Walking a Nanobody Across Ribonuclease 3

Our target is ribonuclease 3 from a bacterium, an enzyme that cuts double-stranded RNA. Here is the chain we use, which may be one domain of the protein.

Target sequence: MEEAFSQRLGLRWNNRGLLRQALVHSSYANEHPEVRPSNERLEFLGDAFLDFVVAEELFRRCPDLSEGDLTALRSAVVEGKALARIALSLGVHQALLLGKGEEATGGRERSSTLAGAFEALVGAVLLDQGYQQAREFVLRTLGPLLEQVVAQGVPKDPKSLLQERVQGEGKGLPEYRTREVEGEGHGHLFLAEVWVEGKLVGQGWGPRKSLAEREAARQALERLYPDRPEKGLQ

The binder is a nanobody, a single antibody domain that usually grips its target through three loops, the CDRs. We number both chains straight along the sequence shown, so these are not standard antibody numbers. This is where we begin.

Starting binder: QVQLQESGGGLVQAGGSLRLSCAGSGRTSGIFKMAWFRQAPGKEREFVSSIILIPGWTVYRDSVKGRFTIARDNAANAVYLQMNSLKPEDTAVYYCAALGWFTDEDYWGQGTQVTVSS

Computed backbone of the complex, before any changes:
């Protein structure tokens, strides 16, 4: 498993102990003191390195973006959910060592656990193979995310976008009024209204309050800004 | 952003086969994972199979393992579900779903009916 995982990553380890350590979640280390330390210190190192490499790459590839835009793109790329999806694509979830309790509660699929393990792996590569090799590893593994954010940006949450545009016109913040509506079938149904300066500007439905509110915001955007398609950091 | 359309459903005798397709349109380059779910009348929607598009990792519900195969169609931004050795309990509306790299929500198709007669 460890050998096959290393080969899939395309890495030759000088110290396989670092690879092994990167795969040791704290829950496993707690149950097996002989395998300490856990991957937590590697995660700390890898987190900082990952931020820098992604920031550097975005800076070079997106010369026309503002600092605020660059910060938003970097945050999306290094956000736990995105990193967890990278980890899944690499098979990290299969190689990770978890304690019994962590396994039983679904830790092998948990975003924070997978993202942390990927960051620990980056830290391990950095220590084992140096700066240039670790940078190349980061850029190679994050390729799908980087390509997307450079070419298309990140889809913006409709509520955030509506707030940005309304505030750009000098208007007050959107107000959401959401109520549960008795739905048909097996689930809850929510109706959300979004109001701007006392006027109803959008409505949306969803199985949760948050989803209904996102739909209301999306409708409001279509009504208030029909000639402004979402783009850029969308 | 991403629109999904299922096809290939229909009526089939027990023991038969069907192939469902799910085609995506829009910003399909941002899709991380695609999946099939199904919902029988009066029951909750249940997971059937999923595929992480790169490098192609698949997961199957235990009751369909060995009978169903999910795969990516190289010629299109599409996946298909090959369903063999169909049983009456496989009767359901089958939904395609997609998850993007950065989104918290799945994209869903409208579903396609599969009916397996005994």
């Amino acid at each position: 498993m460890e050998e096959a995982f290393s080969q899939r990553l395309g890495l030759r380890w000088n110290n396989r102990g670092l690879l092994r350590q990167a795969l040791v979640h704290s829950s496993y280390a707690n149950e097996h003191p002989e395998v300490r330390p856990s991957n937590e210190r590697l995660e700390f190192l890898g987190d900082a390195f990952l931020d820098f490499v992604v920031a550097e790459e975005l800076f070079r590839r997106c010369p026309d973006l503002s600092e605020g835009d660059l910060t938003a793109l970097r945050s999306a790329v290094v956000e736990g959910k995105a990193l967890a999806r990278i980890a899944l694509s690499l098979g990290v979830h299969q190689a990770l060592l978890l304690g019994k309790g962590e396994e039983a509660t679904g830790g092998r699929e948990r975003s924070s656990t997978l993202a942390g393990a990927f960051e620990a792996l980056v830290g391990a590569v950095l220590l084992d193979q140096g700066y240039q090799q670790a940078r190349e590893f980061v850029l190679r593994t994050l390729g799908p995310l980087l390509e997307q954010v450079v070419a298309q940006g990140v889809p913006k949450d409709p509520k955030s976008l509506l707030q940005e545009r309304v505030q750009g016109e000098g208007k007050g913040l959107p107000e959401y009024r959401t109520r549960e509506v008795e739905g048909e079938g097996h689930g809850h149904l929510f109706l959300a209204e979004v109001w701007v300066e006392g006027k109803l500007v959008g409505q949306g439905w969803g199985p949760r309050k948050s989803l209904a509110e996102r739909e209301a915001a999306r409708q409001a955007l279509e009504r208030l800004y029909p000639d402004r398609p979402e783009k850029g950091l969308q | 952003q991403v629109q999904l359309q299922e096809s290939g459903g229909g009526l089939v005798q027990a023991g038969g086969s069907l192939r469902l397709s799910c085609a995506g349109s829009g910003r399909t380059s941002g899709i991380f994972k695609m999946a099939w779910f199904r919902q029988a009348p009066g029951k909750e929607r249940e997971f059937v199979s999923s595929i992480i598009l790169i490098p192609g990792w698949t997961v199957y519900r235990d009751s369909v393992k060995g009978r169903f195969t999910i795969a990516r169609d190289n010629a299109a931004n599409a996946v298909y579900l090959q369903m063999n050795s169909l049983k009456p309990e496989d009767t359901a509306v089958y939904y395609c779903a997609a998850l993007g790299w950065f989104t918290d929500e799945d994209y869903w198709g409208q579903g396609t009916q599969v009916t397996v007669s005994s």

When I say that something binds better or worse, I am reporting a computer's prediction, and the structures are modelled too; nothing here has been measured.

The site mixes two characters. The target's Lys81 and Arg85 bring positive charge, while Ala76, Leu88, Leu145 and Val149 offer greasy surface. In the starting model, the binder's third CDR does much of the work. Its Trp101 lies against Arg85, Ile86, Pro144 and Leu145, Phe102 sits among the greasy residues, and Asp104 forms a salt bridge with Lys81. From the second CDR, Ile52 touches Leu88 and Trp57 reaches Arg8 and Ser89. From the first, Phe32 rests on Arg85 and Leu88.

In each trial, substitutions go into the running best, and a variant replaces it only if it is predicted to bind better.

Trial 1 takes p.Phe32Trp + p.Asp104Gly. Swapped into the running best, the p.Phe32Trp + p.Asp104Gly change is predicted to impair binding severely, so the starting design stays. Phe32 had covered the target's Arg85 and Leu88, and Asp104 had paired with Lys81. The model cannot place the variant reliably, so we have no new contacts to read. One likely factor is that glycine has no charge to offer Lys81, though the pair cannot be separated.

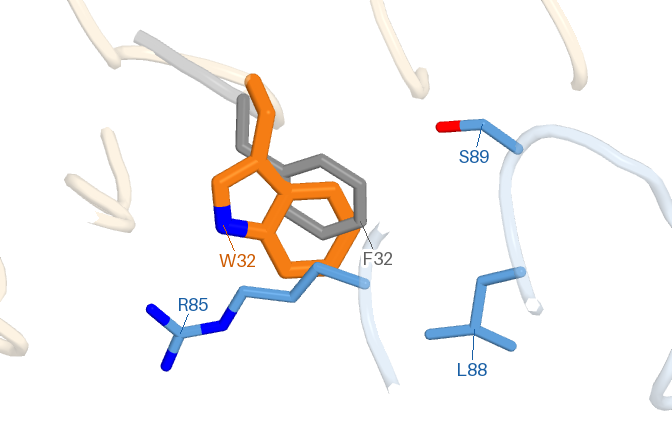
Close-up of p.Phe32Trp laid onto the earlier design's pose, with the old side chain in gray, the new one in orange, and the target's Arg85, Leu88 and Ser89 in blue. Only one of the repeated predictions is pictured each time, with dashes for its possible hydrogen bonds; some don't hold up in repeat predictions, and the text doesn't count them.

Trial 2 turns to the third CDR with p.Phe102Leu + p.Thr103Trp. The variant is thought to leave this binder better able to bind the target, and it becomes the running best. Leu102 keeps Leu145 and Gln148 and meets Pro155, but gives up Ala76, Ala82, Val149 and Val154. Trp103 keeps the backbone hydrogen bond to Arg85 that Thr103 made, and adds packing on Pro155. Trp101 also picks up Ser89. Perhaps the broad, greasy tryptophan repays what the smaller leucine gives up.

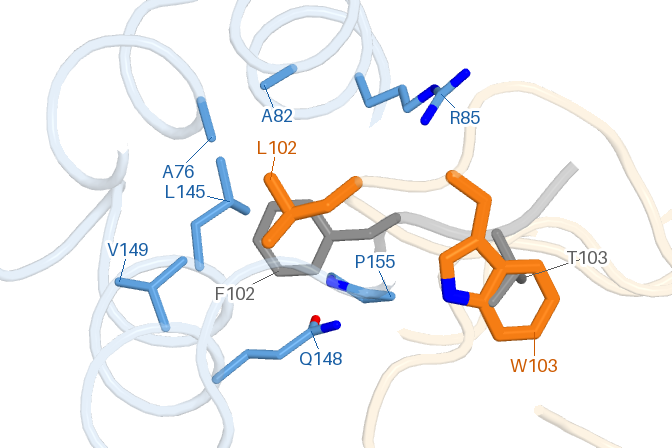
Close-up of p.Phe102Leu + p.Thr103Trp with the target's Ala76, Ala82, Arg85, Leu145, Gln148, Val149 and Pro155.

Trial 3 places two acids, p.Phe32Glu + p.Ile52Glu. Against the target, this pair is predicted to make for a far worse binder, and the running best is kept. Phe32 had been resting on Arg85 and Leu88, and Ile52 on Leu88. No dependable placement comes back for the variant. A plausible reason is that charged glutamates are poor partners for greasy Leu88, even with Arg85 nearby.

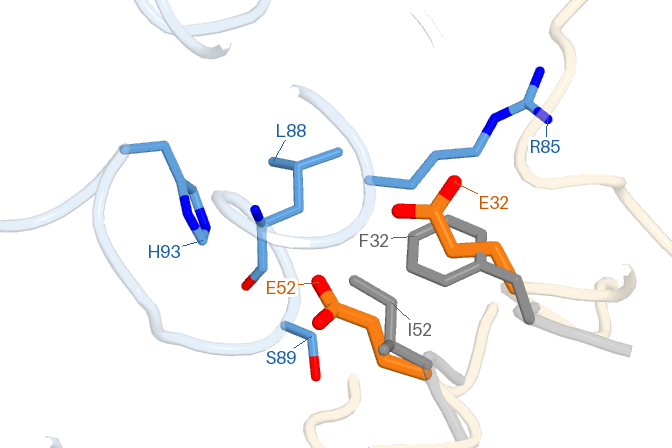
Close-up of p.Phe32Glu + p.Ile52Glu laid onto the earlier design's pose, with the target's Arg85, Leu88, Ser89 and His93.

Trial 4 revisits those positions with p.Phe32Trp + p.Ile52Asn. With these substitutions, the overall complex is predicted to be much more loosely bound, and the running best stands. The contacts at stake are the same, Arg85 and Leu88 for Phe32 and Leu88 for Ile52, and again the model finds no trustworthy pose. Asparagine is polar where isoleucine was greasy, which may cost the contact with Leu88, but tryptophan's share remains unknown.

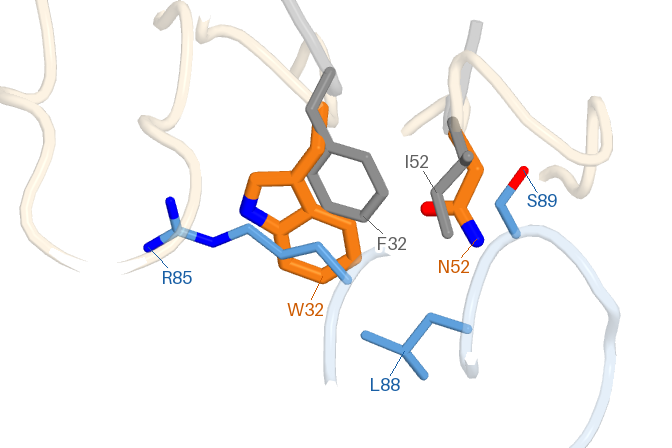
Close-up of p.Phe32Trp + p.Ile52Asn laid onto the earlier design's pose, with the target's Arg85, Leu88 and Ser89.

Trial 5 pairs the first and third CDRs in p.Arg27Ser + p.Asp106Glu. As a variant of the running best, it is predicted to be a weaker binder of the target, so it is set aside. Arg27 had hydrogen-bonded to Gln152 and packed against it; the shorter Ser27 hardly reaches that residue. Glu106 keeps Asp106's salt bridge with Arg208 but loses the backbone hydrogen bond to Arg214. The binder also shifts, and Asp104 gains a salt bridge with Arg85 while Trp101 leaves Ser89. The lost reach of Arg27 may matter, but we can't assign the blame.

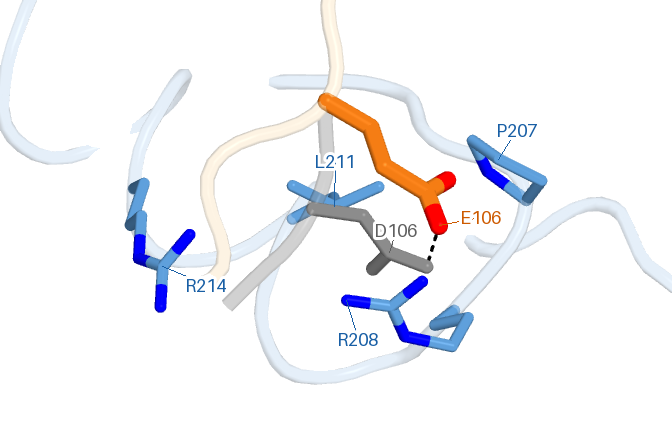
Close-up of p.Asp106Glu with the target's Pro207, Arg208, Leu211 and Arg214.

Trial 6 tries p.Gly30Asn + p.Pro55Gly. It is through these two substitutions that the binder is modified, and its predicted affinity for the target rises; we carry them forward. In the first CDR, Gly30 had only grazed Gln148, whereas Asn30 packs on it and hydrogen-bonds to Gln152. In the second, Gly55 gives up Pro55's packing on Ser89. The binder moves, bringing Lys33 to Glu184 and Phe37 to Leu189 and Trp205, while Ile54 and Trp103 lose backbone hydrogen bonds to Ser89 and Arg85. Asparagine's polar side chain suits the two glutamines, which probably helps.

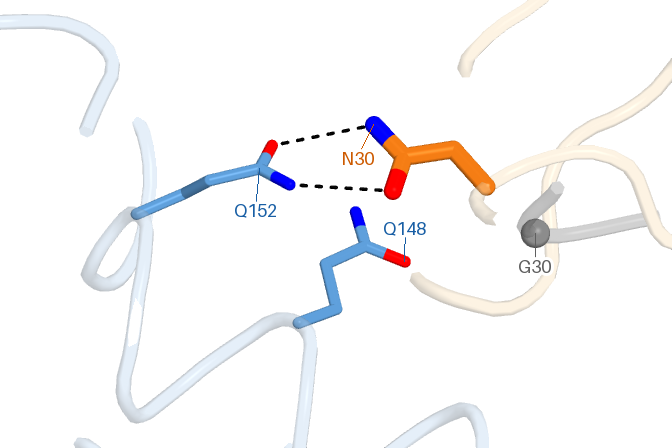
Close-up of p.Gly30Asn with the target's Gln148 and Gln152.

Trial 7 puts two aromatics side by side, p.Ile54Phe + p.Gly55Phe. Swapped into the running best, this change is predicted to impair binding severely, and the earlier design remains. Ile54 had packed on Ser89, and Gly55 had made only light contact with Arg8 and Ser89. The model gives no pose we can lean on. Two bulky rings may simply be too large for this stretch of the second CDR.

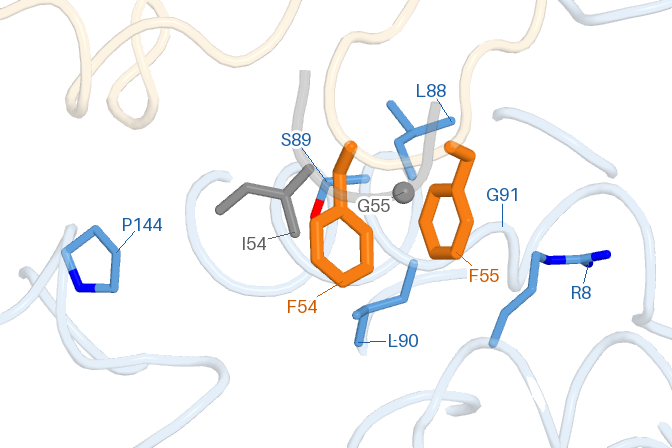
Close-up of p.Ile54Phe + p.Gly55Phe with the target's Arg8, Leu88, Ser89, Leu90, Gly91 and Pro144.

Trial 8 combines p.Ile54His + p.Trp101Gly. The variant is thought to leave this binder far less able to bind the target, and we retain the running best. Ile54 again loses a dependable place beside Ser89. Trp101 had covered Arg85, Ile86, Pro144 and Leu145, and glycine has no side chain with which to cover anything. That is a likely contributor, although the histidine changed too.

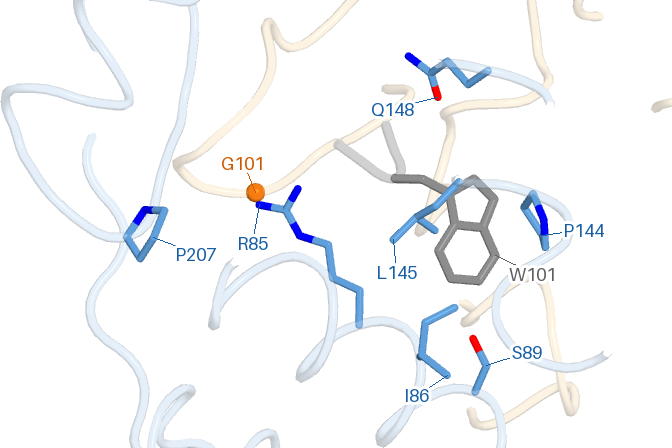
Close-up of p.Trp101Gly laid onto the earlier design's pose, with the target's Arg85, Ile86, Ser89, Pro144, Leu145, Gln148 and Pro207.

Trial 9 makes two greasy swaps, p.Phe32Leu + p.Val59Leu. Against the target, they are predicted to make for a far worse binder, so neither is kept. Phe32 had touched Arg85 and Leu88, and Val59, in the second CDR, had packed on Glu184. The variant has no reliable pose. Leucine is greasy but lacks phenylalanine's flat ring, which may count at position 32; the contacts don't settle it.

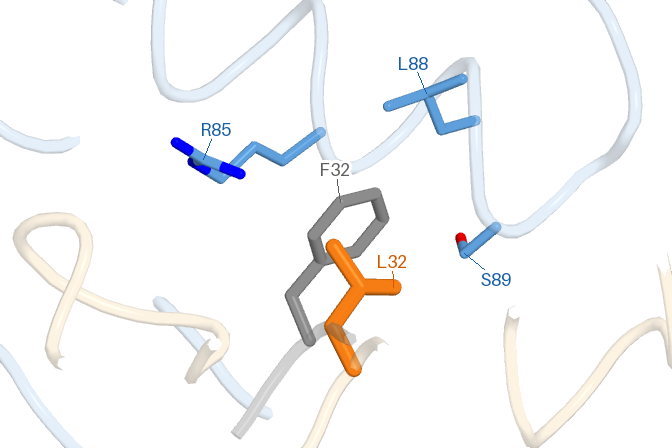
Close-up of p.Phe32Leu with the target's Arg85, Leu88 and Ser89.

Trial 10 brings p.Gly55Thr + p.Glu105Tyr. With both in place, the overall complex is predicted to be much more loosely bound, and the running best holds. Gly55 had only brushed Arg8 and Ser89. Glu105, in the third CDR, had hydrogen-bonded to Gln148, with a backbone hydrogen bond to Glu215. Once more the placement is unreliable. Tyrosine is bulkier and uncharged, so it may not replace glutamate there.

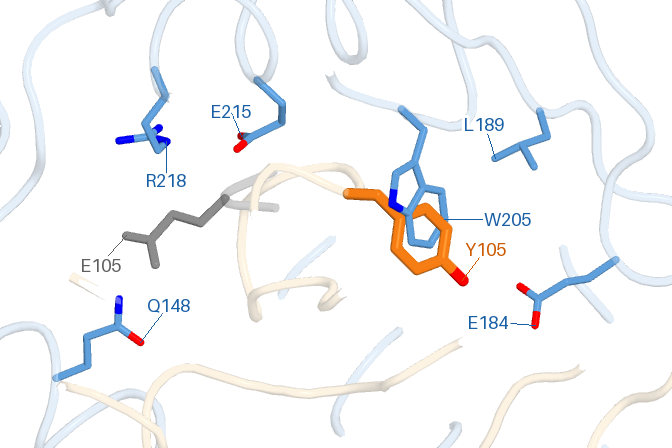
Close-up of p.Glu105Tyr laid onto the earlier design's pose, with the target's Gln148, Glu184, Leu189, Trp205, Glu215 and Arg218.

Trial 11 tests p.Phe32Ile + p.Asp104Gly. As a variant of the running best, it is predicted to be a far weaker binder of the target, and it goes no further. By now Asp104 bridges both Lys81 and Arg85 and packs on Leu211, while Phe32 still rests on Arg85 and Leu88. The model has no confidence in where the variant sits. Glycine removes the negative charge facing two positive residues, a probable cost.

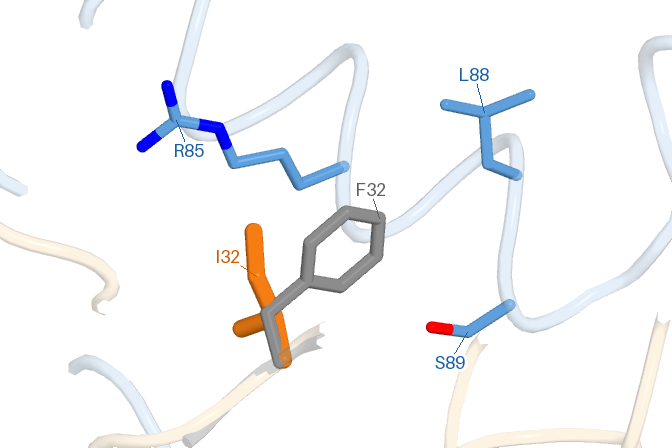
Close-up of p.Phe32Ile laid onto the earlier design's pose, with the target's Arg85, Leu88 and Ser89.

Trial 12 introduces p.Ser50Arg + p.Tyr107Trp. It is through these that the binder is modified, and its predicted affinity for the target rises, giving us a new running best. Ser50, in the second CDR, had hydrogen-bonded to Glu184; Arg50 instead forms a salt bridge with Glu109. Trp107 has no steady contact with the target, so its part is unexplained. The pose shifts, Trp103 reaches Ala76, and Lys33 loses Glu184. Arginine's positive charge is a natural match for Glu109.

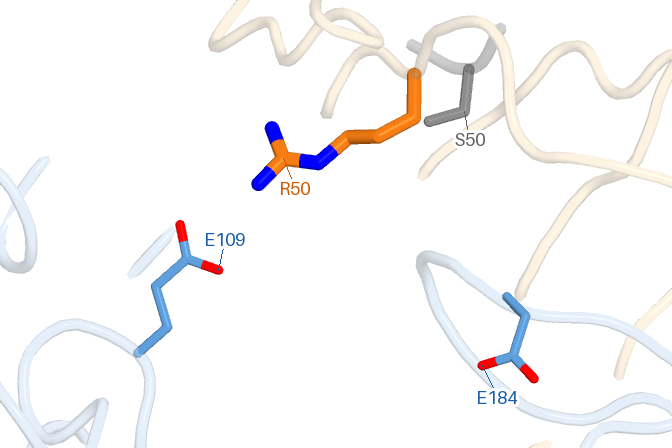
Close-up of p.Ser50Arg with the target's Glu109 and Glu184.

Trial 13 offers p.Ile54Leu + p.Ala97Phe. Swapped into the running best, this change is predicted to boost binding to the target, and both substitutions are carried forward. Leu54 packs on Ser89 just as Ile54 did. Phe97, in the third CDR, packs on Pro207, where Ala97 had no steady contact. Phe32 lets go of Leu88. The larger, greasy phenylalanine may account for some of the gain.

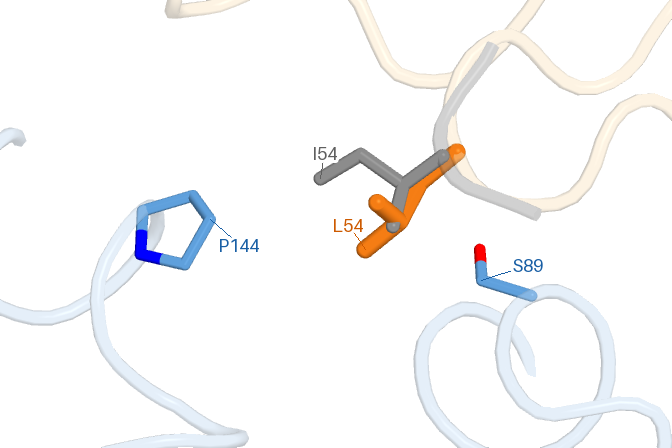
Close-up of p.Ile54Leu with the target's Ser89 and Pro144.

Trial 14 proposes p.Arg27Asn + p.Asp104Tyr. The variant is thought to leave this binder less able to bind the target, so the running best stays. Asn27 hardly touches Gln152, which Arg27 had both packed against and hydrogen-bonded. Asp104 had formed salt bridges with Lys81, Arg85 and Arg208. Tyr104 packs on Pro155 and Arg214 and adds a backbone hydrogen bond to Arg218, but an uncharged ring probably cannot make up for three salt bridges.

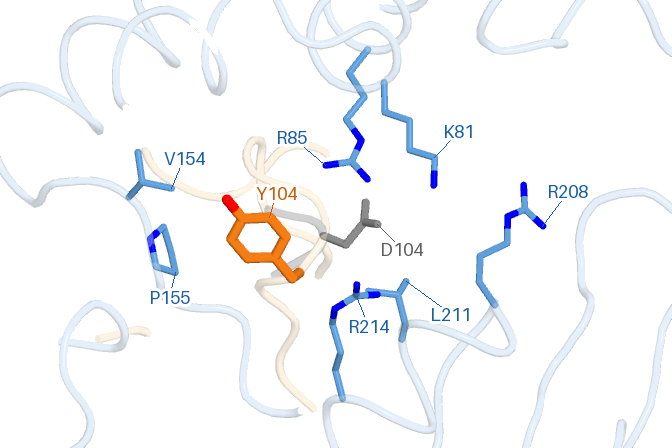
Close-up of p.Asp104Tyr with the target's Lys81, Arg85, Val154, Pro155, Arg208, Leu211 and Arg214.

Trial 15 examines p.Gly55Ser + p.Asp104Glu. Against the target, this pair is predicted to make for a far worse binder, and the running best is unchanged. Ser55 does pack on Ser89, yet Glu104 loses all three salt bridges, packs on Leu161 and lies near the like-charged Asp227. Trp57 also loses its side chain's hydrogen bond to the backbone of Leu88. Glutamate has the same charge as aspartate but is longer, so size may matter here as well as charge.

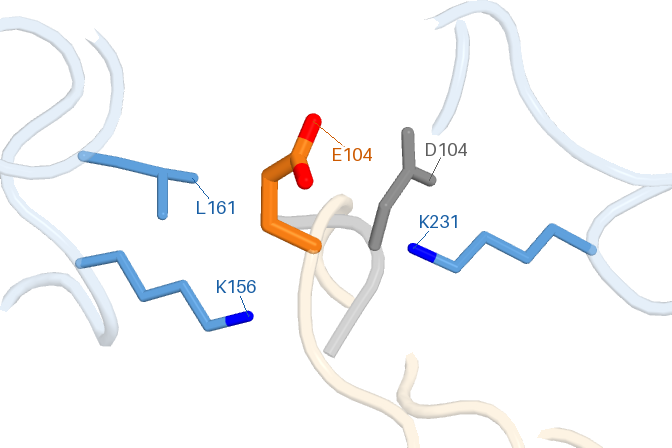
Close-up of p.Asp104Glu, with the old binder laid onto the new pose, and the target's Lys156, Leu161 and Lys231.

The overall best is therefore the design from trial 13, predicted to bind far better than the one we started with.

Final binder: QVQLQESGGGLVQAGGSLRLSCAGSGRTSNIFKMAWFRQAPGKEREFVSRIILLGGWTVYRDSVKGRFTIARDNAANAVYLQMNSLKPEDTAVYYCFALGWLWDEDWWGQGTQVTVSS

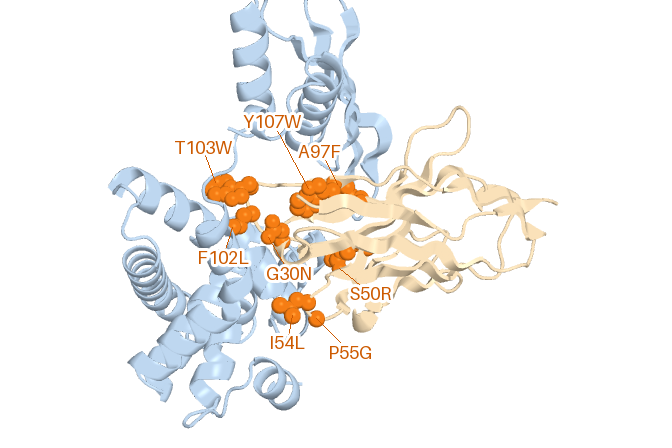
The whole final complex, with the target in pale blue, the binder in pale orange, and the side chains that differ from the start shown as orange spheres.

So what does this target want from a binder? The predictions favor aspartate at 104, facing Lys81, Arg85 and Arg208. Glycine, tyrosine and glutamate all fare worse there, though always alongside another substitution. They favor keeping Trp101 over Arg85, Ile86, Pro144 and Leu145, and a greasy pair, Leu102 and Trp103, beside it. Near Gln148 and Gln152, polar reach looks useful, from Arg27 and Asn30. Arg50 finds an acidic partner in Glu109, and Phe97 a greasy one in Pro207.

In the second CDR, keep Ile52 greasy against Leu88 and Ser89, and position 54 aliphatic; phenylalanine and histidine at 54 appear only in losing pairs. Glycine is the best choice seen at 55, where phenylalanine, threonine and serine all sit in variants that fare far worse. Leave Phe32 alone: tryptophan, glutamate, leucine and isoleucine all come with large predicted losses, though never tested singly. Above all, avoid trading away the acid at 104 or putting charge against Leu88. Since substitutions came in pairs, treat each of these as a lead to test one at a time.